# Design review: a minibinder for a Caeruleovirus Thoeris anti-defense 2-like protein

The starting design is a 63-residue minibinder with three helices and a short strand, and it has no reliably predicted position on its target. That target is a Thoeris anti-defense 2-like domain-containing protein from Caeruleovirus, possibly represented here by a single domain.

Target sequence: MGMNCHYYDNVLPLLEEGKKFRRESWHKDVFLYYIPGHELSAALKYGYGEYIGEPRFEGTVVMRTALNTLCMGYQPSDRDRDANDWTLVE

Starting binder: SHREMIDAVIAFGVNERGMPESASLEEVFTFIAAVFQRQGYTATIDLDLLERRHREAIERRRQ

This is the structural model for those sequences.
Amino acid sequence: MGMNCHYYDNVLPLLEEGKKFRRESWHKDVFLYYIPGHELSAALKYGYGEYIGEPRFEGTVVMRTALNTLCMGYQPSDRDRDANDWTLVE
Amino acid sequence: SHREMIDAVIAFGVNERGMPESASLEEVFTFIAAVFQRQGYTATIDLDLLERRHREAIERRRQ
Repeated sequence: MGMNCHYYDNVLPLLEEGKKFRRESWHKDVFLYYIPGHELSAALKYGYGEYIGEPRFEGTVVMRTALNTLCMGYQPSDRDRDANDWTLVE
Repeated sequence: SHREMIDAVIAFGVNERGMPESASLEEVFTFIAAVFQRQGYTATIDLDLLERRHREAIERRRQ
């Protein structure tokens, strides 16, 4: 796809839908994806006793880096937030 | 101690939550992310290290 999104704020809802995005300026292996809160909950396989009540987990944006790492809790820099080269990753 | 925390969470997943040997690295990472997010921490994890630690934890469970 050759379509770019301008502004991270327009990208975030698409990440939340399960799409993956990257800046065209990034290394080809770098991208963002989203883990929904319900998947985080399911991964812990909640039973009784580990926390008070049944809190919902907030989802998190994960960045795969050029160093072959996964970094949870991505927050865009001002430059990334305003970027016009956000592109879909297949 | 960041590495020590990751090791402890992987061991917890394998020993207490039944993380299968066949779990993908994405599933293992998602578990770690959930644990860290519950505690208010962030994580950056080397995928080669993650694979080795998961395999080691599985091997220890068998013993």

All structures and binding effects described here are computed predictions, not experimental measurements. Each design adds mutations to the working design, the best binder up to that point.

## 1. Phe29Val/Gln37Asn

Both mutations shorten side chains on binder helix 2, where no target partners can yet be assigned. Predicted binding is reduced, so the starting sequence remains the working design. The variant also lacks a dependable pose, leaving no contacts to explain the result.

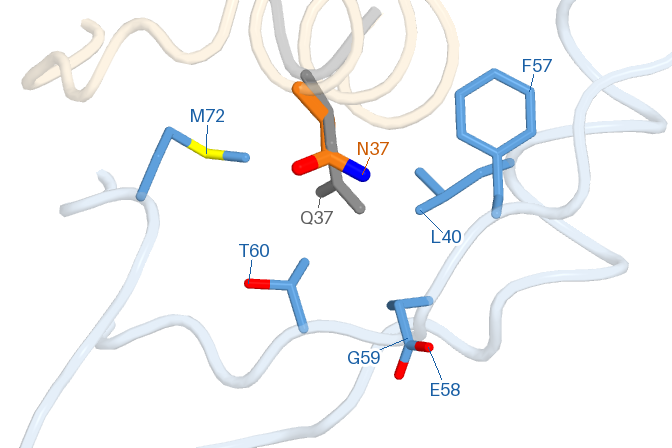
Gln37Asn near target Leu40, Phe57, Glu58 and Met72, with the old side chain in gray, the new one in orange and target residues in blue. Here and below, any dashes link polar atoms that lie close in one sampled model; the discussion ignores those that don't recur across predictions.

## 2. Ala34Phe/Arg38Ile/Thr44Leu

Hydrophobic side chains go into two positions on binder helix 2 and one on the strand, none with established contacts. Again predicted binding is reduced, and the mutations are dropped. The binder's placement stays uncertain, so the cause is unknown.

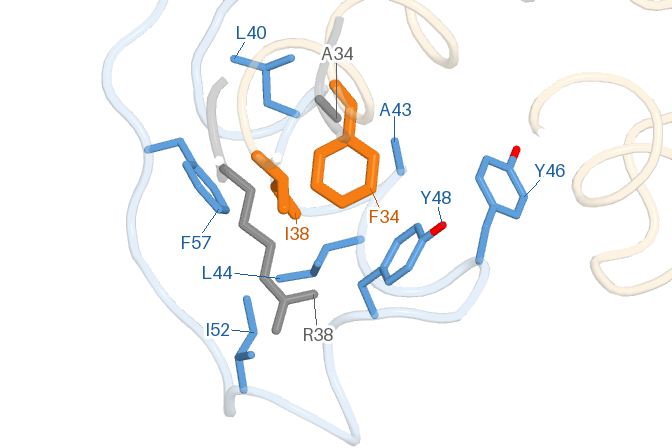
Ala34Phe and Arg38Ile beside target Leu40, Leu44, Tyr48 and Phe57.

## 3. Arg17Asn/Glu59Arg

Binder Arg17 on helix 1 becomes a short neutral amide, and Glu59 on helix 3 reverses charge. Neither has an assignable partner beforehand. Predicted binding is greatly improved, and this becomes the working design.

The binder now takes a defined position, with Asn17 against target Tyr48 and Arg59 making no lasting target contact. That makes Asn17 the likelier contributor, perhaps fitting where the long, charged arginine does not, although neither mutation is tested alone.

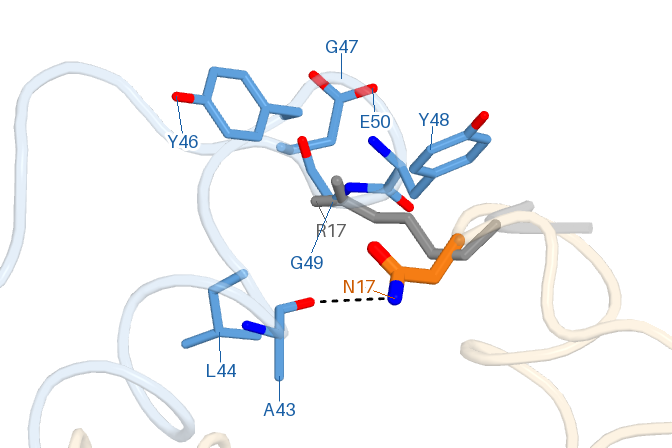
Arg17Asn beside target Tyr46, Gly47, Tyr48 and Gly49.

## 4. Phe29Met/Phe36Leu

Binder helix 2 gives up two aromatic rings: Phe29, which rests on target Ile35, Val62 and Leu70, and Phe36, which only grazes target Met72. The pair greatly reduces predicted binding and is discarded.

No reliable pose remains. Flexible methionine may fill the hydrophobic patch less well than a rigid ring, though Phe36 could also matter by supporting the binder's fold.

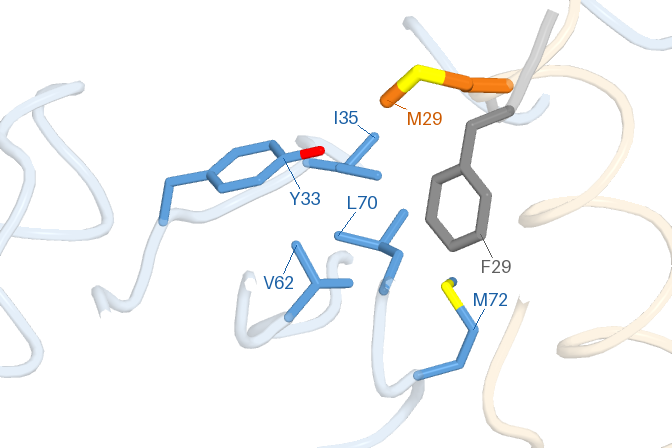
Phe29Met among target Tyr33, Ile35, Val62, Leu70 and Met72.

## 5. Phe31Ala

Binder Phe31, on helix 2 and in contact with target Leu44, is cut back to a methyl group. Predicted binding is improved, and the mutation is kept.

Ala31 lies against target Tyr46, and helix 1 engages differently. Binder Val9 meets target Gly47, and binder Gly13 forms a backbone hydrogen bond with target Tyr46. Binder Asn17 trades its packing on target Tyr48 for a hydrogen bond to the backbone of target Lys45. Removing the ring probably lets this stretch of target settle closer to helix 1.

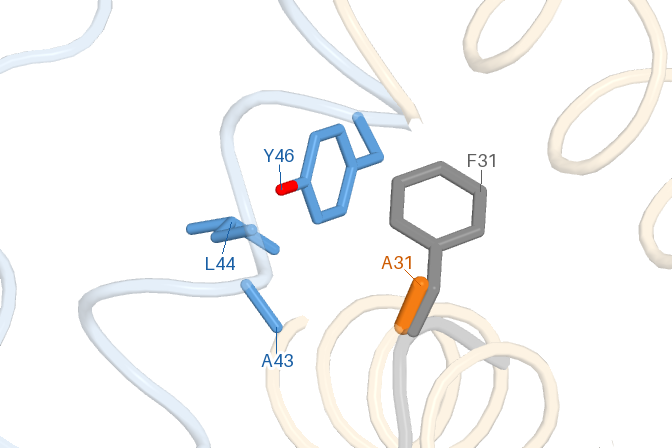
Phe31Ala next to target Ala43, Leu44 and Tyr46.

## 6. Thr30Ile/Gln37Phe

On binder helix 2, Thr30 touches target Ile35, while Gln37 lies against target Phe57 and Met72 and hydrogen-bonds to the backbone of target Glu58. With both made hydrophobic, predicted binding is greatly reduced, and the working design stands.

The binder loses its defined placement. Crowding is plausible, but this pair cannot show which mutation is responsible.

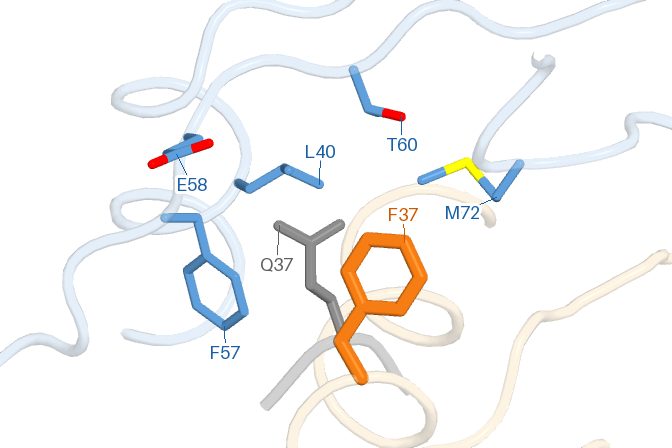
Gln37Phe near target Leu40, Phe57, Glu58 and Met72.

## 7. Gln37Phe

Here binder Gln37 alone is replaced, at its site beside target Phe57, Glu58 and Met72. Predicted binding is greatly reduced, and the mutation is set aside.

Phenylalanine here is enough to leave the pose unresolved. It cannot make glutamine's hydrogen bond, and its ring may be too bulky for the space despite the hydrophobic neighbors.

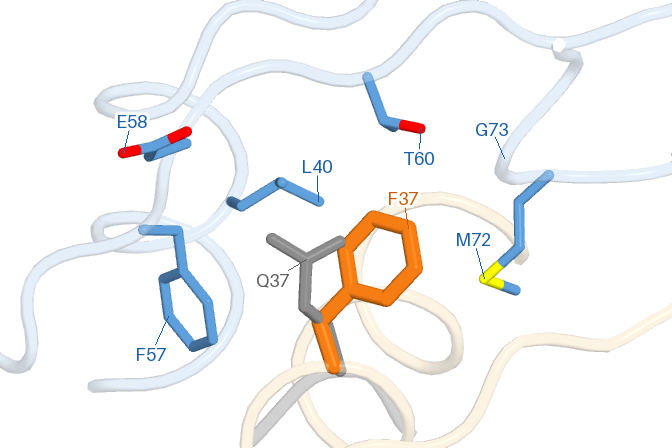
Gln37Phe with target Phe57, Glu58, Thr60, Met72 and Gly73.

## 8. Val9Ala/Gln39Arg

Binder Val9 on helix 1 covers target Gly47, and binder Gln39 on helix 2 hydrogen-bonds to target Tyr48. Replacing them reduces predicted binding, so neither mutation is kept.

Ala9 only brushes target Tyr46 through Tyr48, while Arg39 forms a salt bridge with target Glu50. Binder Phe12 gains packing on target Gly47 and Tyr48, and binder Val35 shifts from that tyrosine to the glycine. Binder Asn17, however, loses its hold on target Tyr46. The new charge pair apparently does not make up for the disturbed fit.

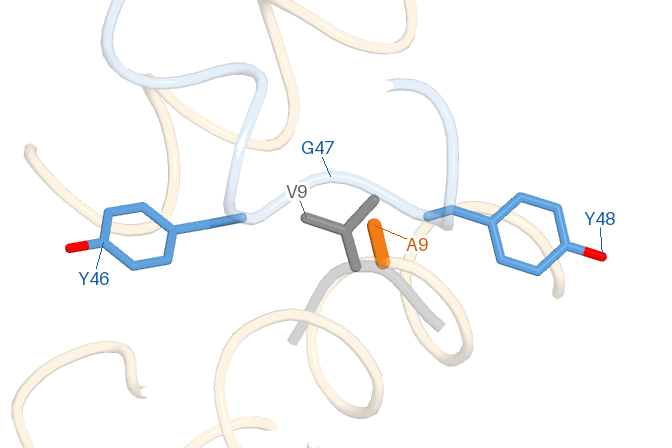
Val9Ala facing target Tyr46, Gly47 and Tyr48.

## 9. Arg38Leu/Ala43Val

Binder Arg38 on helix 2 lies across target Leu44 and Phe57. Ala43, on the binder strand, touches target Met72 and pairs with its backbone. The mutations improve predicted binding, and both enter the working design.

Leu38 keeps arginine's partners and adds target Tyr48 and Pro55. Val43 retains the contacts with target Met72, which binder Thr42 now touches too. Leucine likely suits this nonpolar patch better than a charged side chain, and valine generally favors strands, but their contributions cannot be separated.

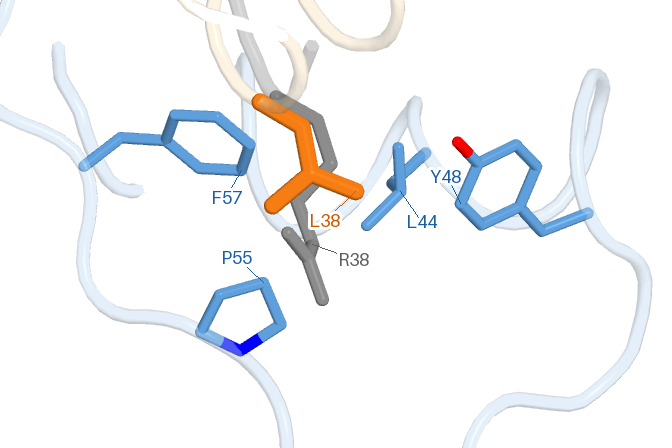
Arg38Leu among target Leu44, Tyr48, Pro55 and Phe57.

## 10. Phe12Asn/Ala33Val

Binder Phe12 on helix 1 skims target Tyr46 and Gly47, and binder Ala33 on helix 2 sits against target Met72. After both are replaced, predicted binding is greatly reduced, and the design is dropped.

Val33 adds target Leu40, but Asn12 has no stable partner. Binder Val9 leaves target Gly47, and binder Gly13 and Asn17 lose their hydrogen bonds to target Tyr46. The phenylalanine may help position helix 1, or the valine may displace the binder.

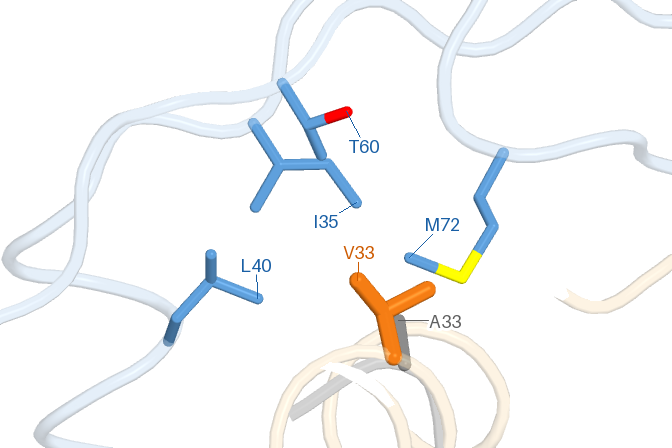
Ala33Val near target Ile35, Leu40, Thr60 and Met72.

## 11. Met19Tyr/Gln39Ile/Thr42Arg

Binder loop residues Met19 and Thr42 touch target Tyr46 and Met72, respectively, while binder Gln39 hydrogen-bonds to target Tyr48. This combination greatly reduces predicted binding and is not carried forward.

Tyr19 covers target Tyr46 and Gly47, Arg42 bonds to the backbone of target Gly73, and binder Asp48 bonds to target Asn68. However, Ile39 makes no steady contact, and helix 1 loses the same contacts as in design 10. Those losses probably outweigh the gains.

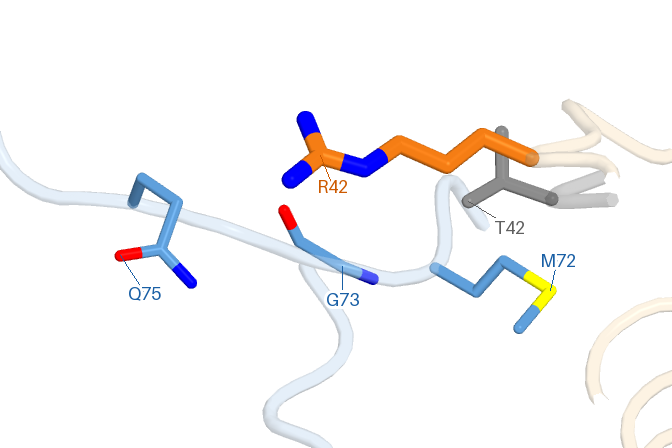
Thr42Arg beside target Met72, Gly73 and Gln75.

## 12. Gly13Leu/Asp46Gln/Leu47Tyr

Binder Gly13 bonds to the backbone of target Tyr46, and Asp46 on the binder strand lightly touches target Leu67 through Thr69. Binder Leu47 on helix 3 nestles against target Arg64, Asn68 and Leu70, with a backbone bond to that asparagine. Predicted binding is greatly reduced, and all three mutations are rejected.

Tyr47 preserves leucine's contacts, and Gln46 bonds to the backbone of target Leu67. Leu13 disengages, binder Val9 and Met19 lose their packing, and binder Asn17 exchanges its bond to target Tyr46 for one to target Ala43. A side chain at position 13 may block the close approach that glycine allows.

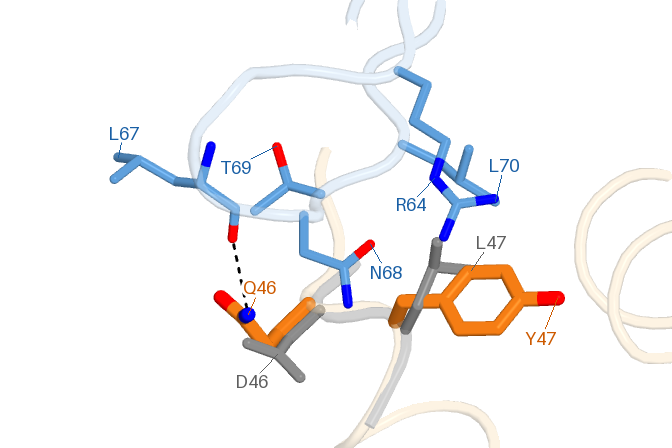
Leu47Tyr and Asp46Gln with target Arg64, Leu67, Asn68, Thr69 and Leu70.

## 13. Glu16Asp/Gln37Ala/Thr42Gln

Binder Glu16 on helix 1 has no persistent target partner. Binder Gln37 contacts target Phe57, Glu58 and Met72, and binder Thr42 touches the same methionine. Predicted binding is improved, and all three mutations are carried forward.

Asp16 stays free of the target, Gln42 still touches target Met72, and Ala37 keeps only target Phe57. These contacts do not explain the gain. The hydrogen bond to target Glu58 is dispensable here, suggesting that bulk is the main problem with Gln37Phe.

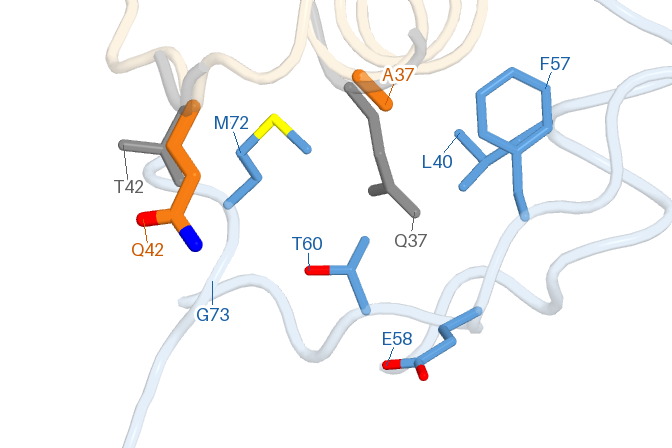
Gln37Ala and Thr42Gln near target Phe57, Glu58, Met72 and Gly73.

## 14. Asn17Phe/Val43Met/Ile45Trp

Binder Asn17 hydrogen-bonds to the backbone of target Lys45 and Tyr46. On the binder strand, Val43 and Ile45 pair with the backbones of target Met72 and Leu70. Enlarging all three greatly reduces predicted binding, so the working design is retained.

The variant cannot be placed reliably. Phenylalanine lacks asparagine's hydrogen-bonding group, and losing two β-branched residues may destabilize the strand; either could contribute.

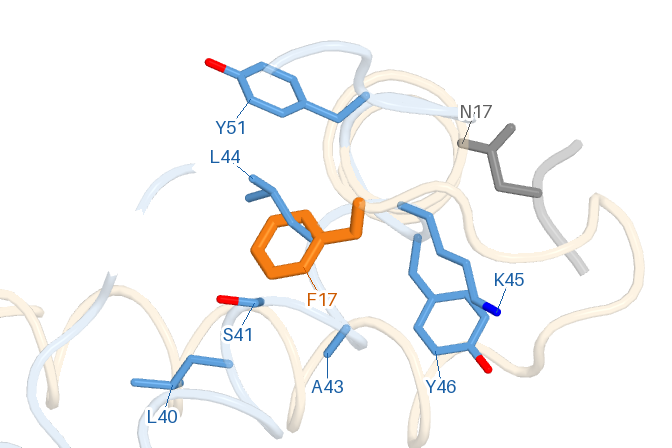
Asn17Phe, overlaid on the working design's pose, near target Leu44, Lys45, Tyr46 and Tyr51.

## 15. Ala33Val

Binder Ala33, which rests on target Met72, gains two methyl groups. Predicted binding is reduced, and alanine stays.

Val33 again reaches target Leu40, but binder Phe29 loses contact with target Ile35 and Met72. The added bulk probably props helix 2 away from that patch. The larger drop in design 10 hints that Phe12Asn carries its own cost, although the backgrounds differ.

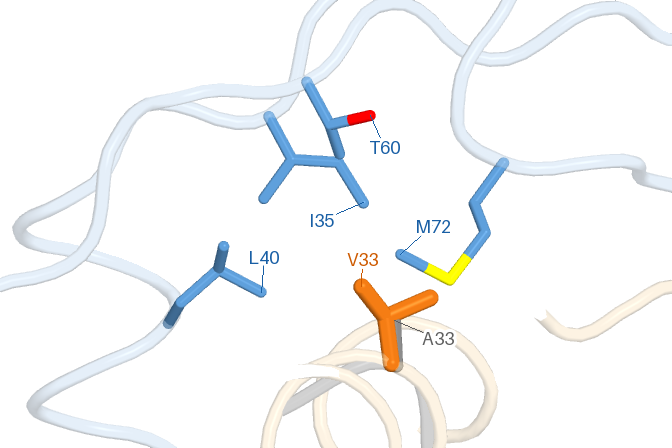
Ala33Val among target Ile35, Leu40, Thr60 and Met72.

## 16. Glu26Phe/Leu38Ile/Asp46Lys

Binder Glu26 on helix 2 forms a salt bridge with target Lys20 and leans on target Tyr33. Binder Leu38 fills the patch around target Leu44 and Phe57, and binder Asp46 grazes target Leu67 through Thr69. Predicted binding is greatly reduced, and the mutations are discarded.

No trustworthy pose emerges. Removal of the salt bridge, isoleucine's different branching and the charge reversal are all possible causes.

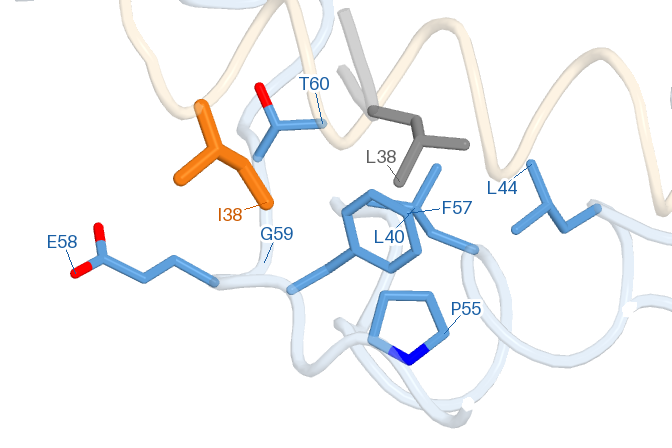
Leu38Ile, overlaid on the working design's pose, near target Leu40, Leu44, Pro55 and Phe57.

## The resulting binder

Design 13 is the best overall, with a confidently modelled interface and greatly improved predicted binding relative to the start. It carries Glu16Asp/Arg17Asn/Phe31Ala/Gln37Ala/Arg38Leu/Thr42Gln/Ala43Val/Glu59Arg.

Final binder: SHREMIDAVIAFGVNDNGMPESASLEEVFTAIAAVFALQGYQVTIDLDLLERRHREAIRRRRQ

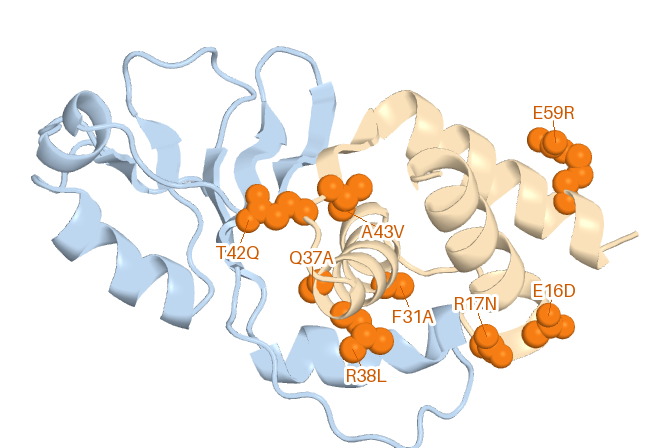
The final complex, with the target in pale blue, the binder in pale orange and side chains that differ from the start as orange spheres.

## What this target wants

On binder helix 2, the predictions favor hydrophobic residues matched to the available space: Phe29 against target Ile35, Val62, Leu70 and Met72, and Leu38 against target Leu44, Tyr48, Pro55 and Phe57. Binder positions 31, 33 and 37 do best as alanine among the residues tried. Polar contacts flank this face, from binder Glu26 to target Lys20 and from binder Gln39 to target Tyr48.

They also favor close contact with the target backbone. Binder Gly13 and Asn17 supply hydrogen bonds around target Lys45 and Tyr46, supported by nonpolar binder Val9 and Met19. Binder Val43, Ile45 and Leu47 pair with the backbones of target Met72, Leu70 and Asn68.

Single mutations argue most directly against bulk, namely phenylalanine at binder position 31 or 37 and valine at 33. The other preferences rest on modelled contacts and grouped mutations. Across those groups, the predictions consistently disfavor gaining new contacts at the expense of helix 1's hold on target Tyr46 and Gly47.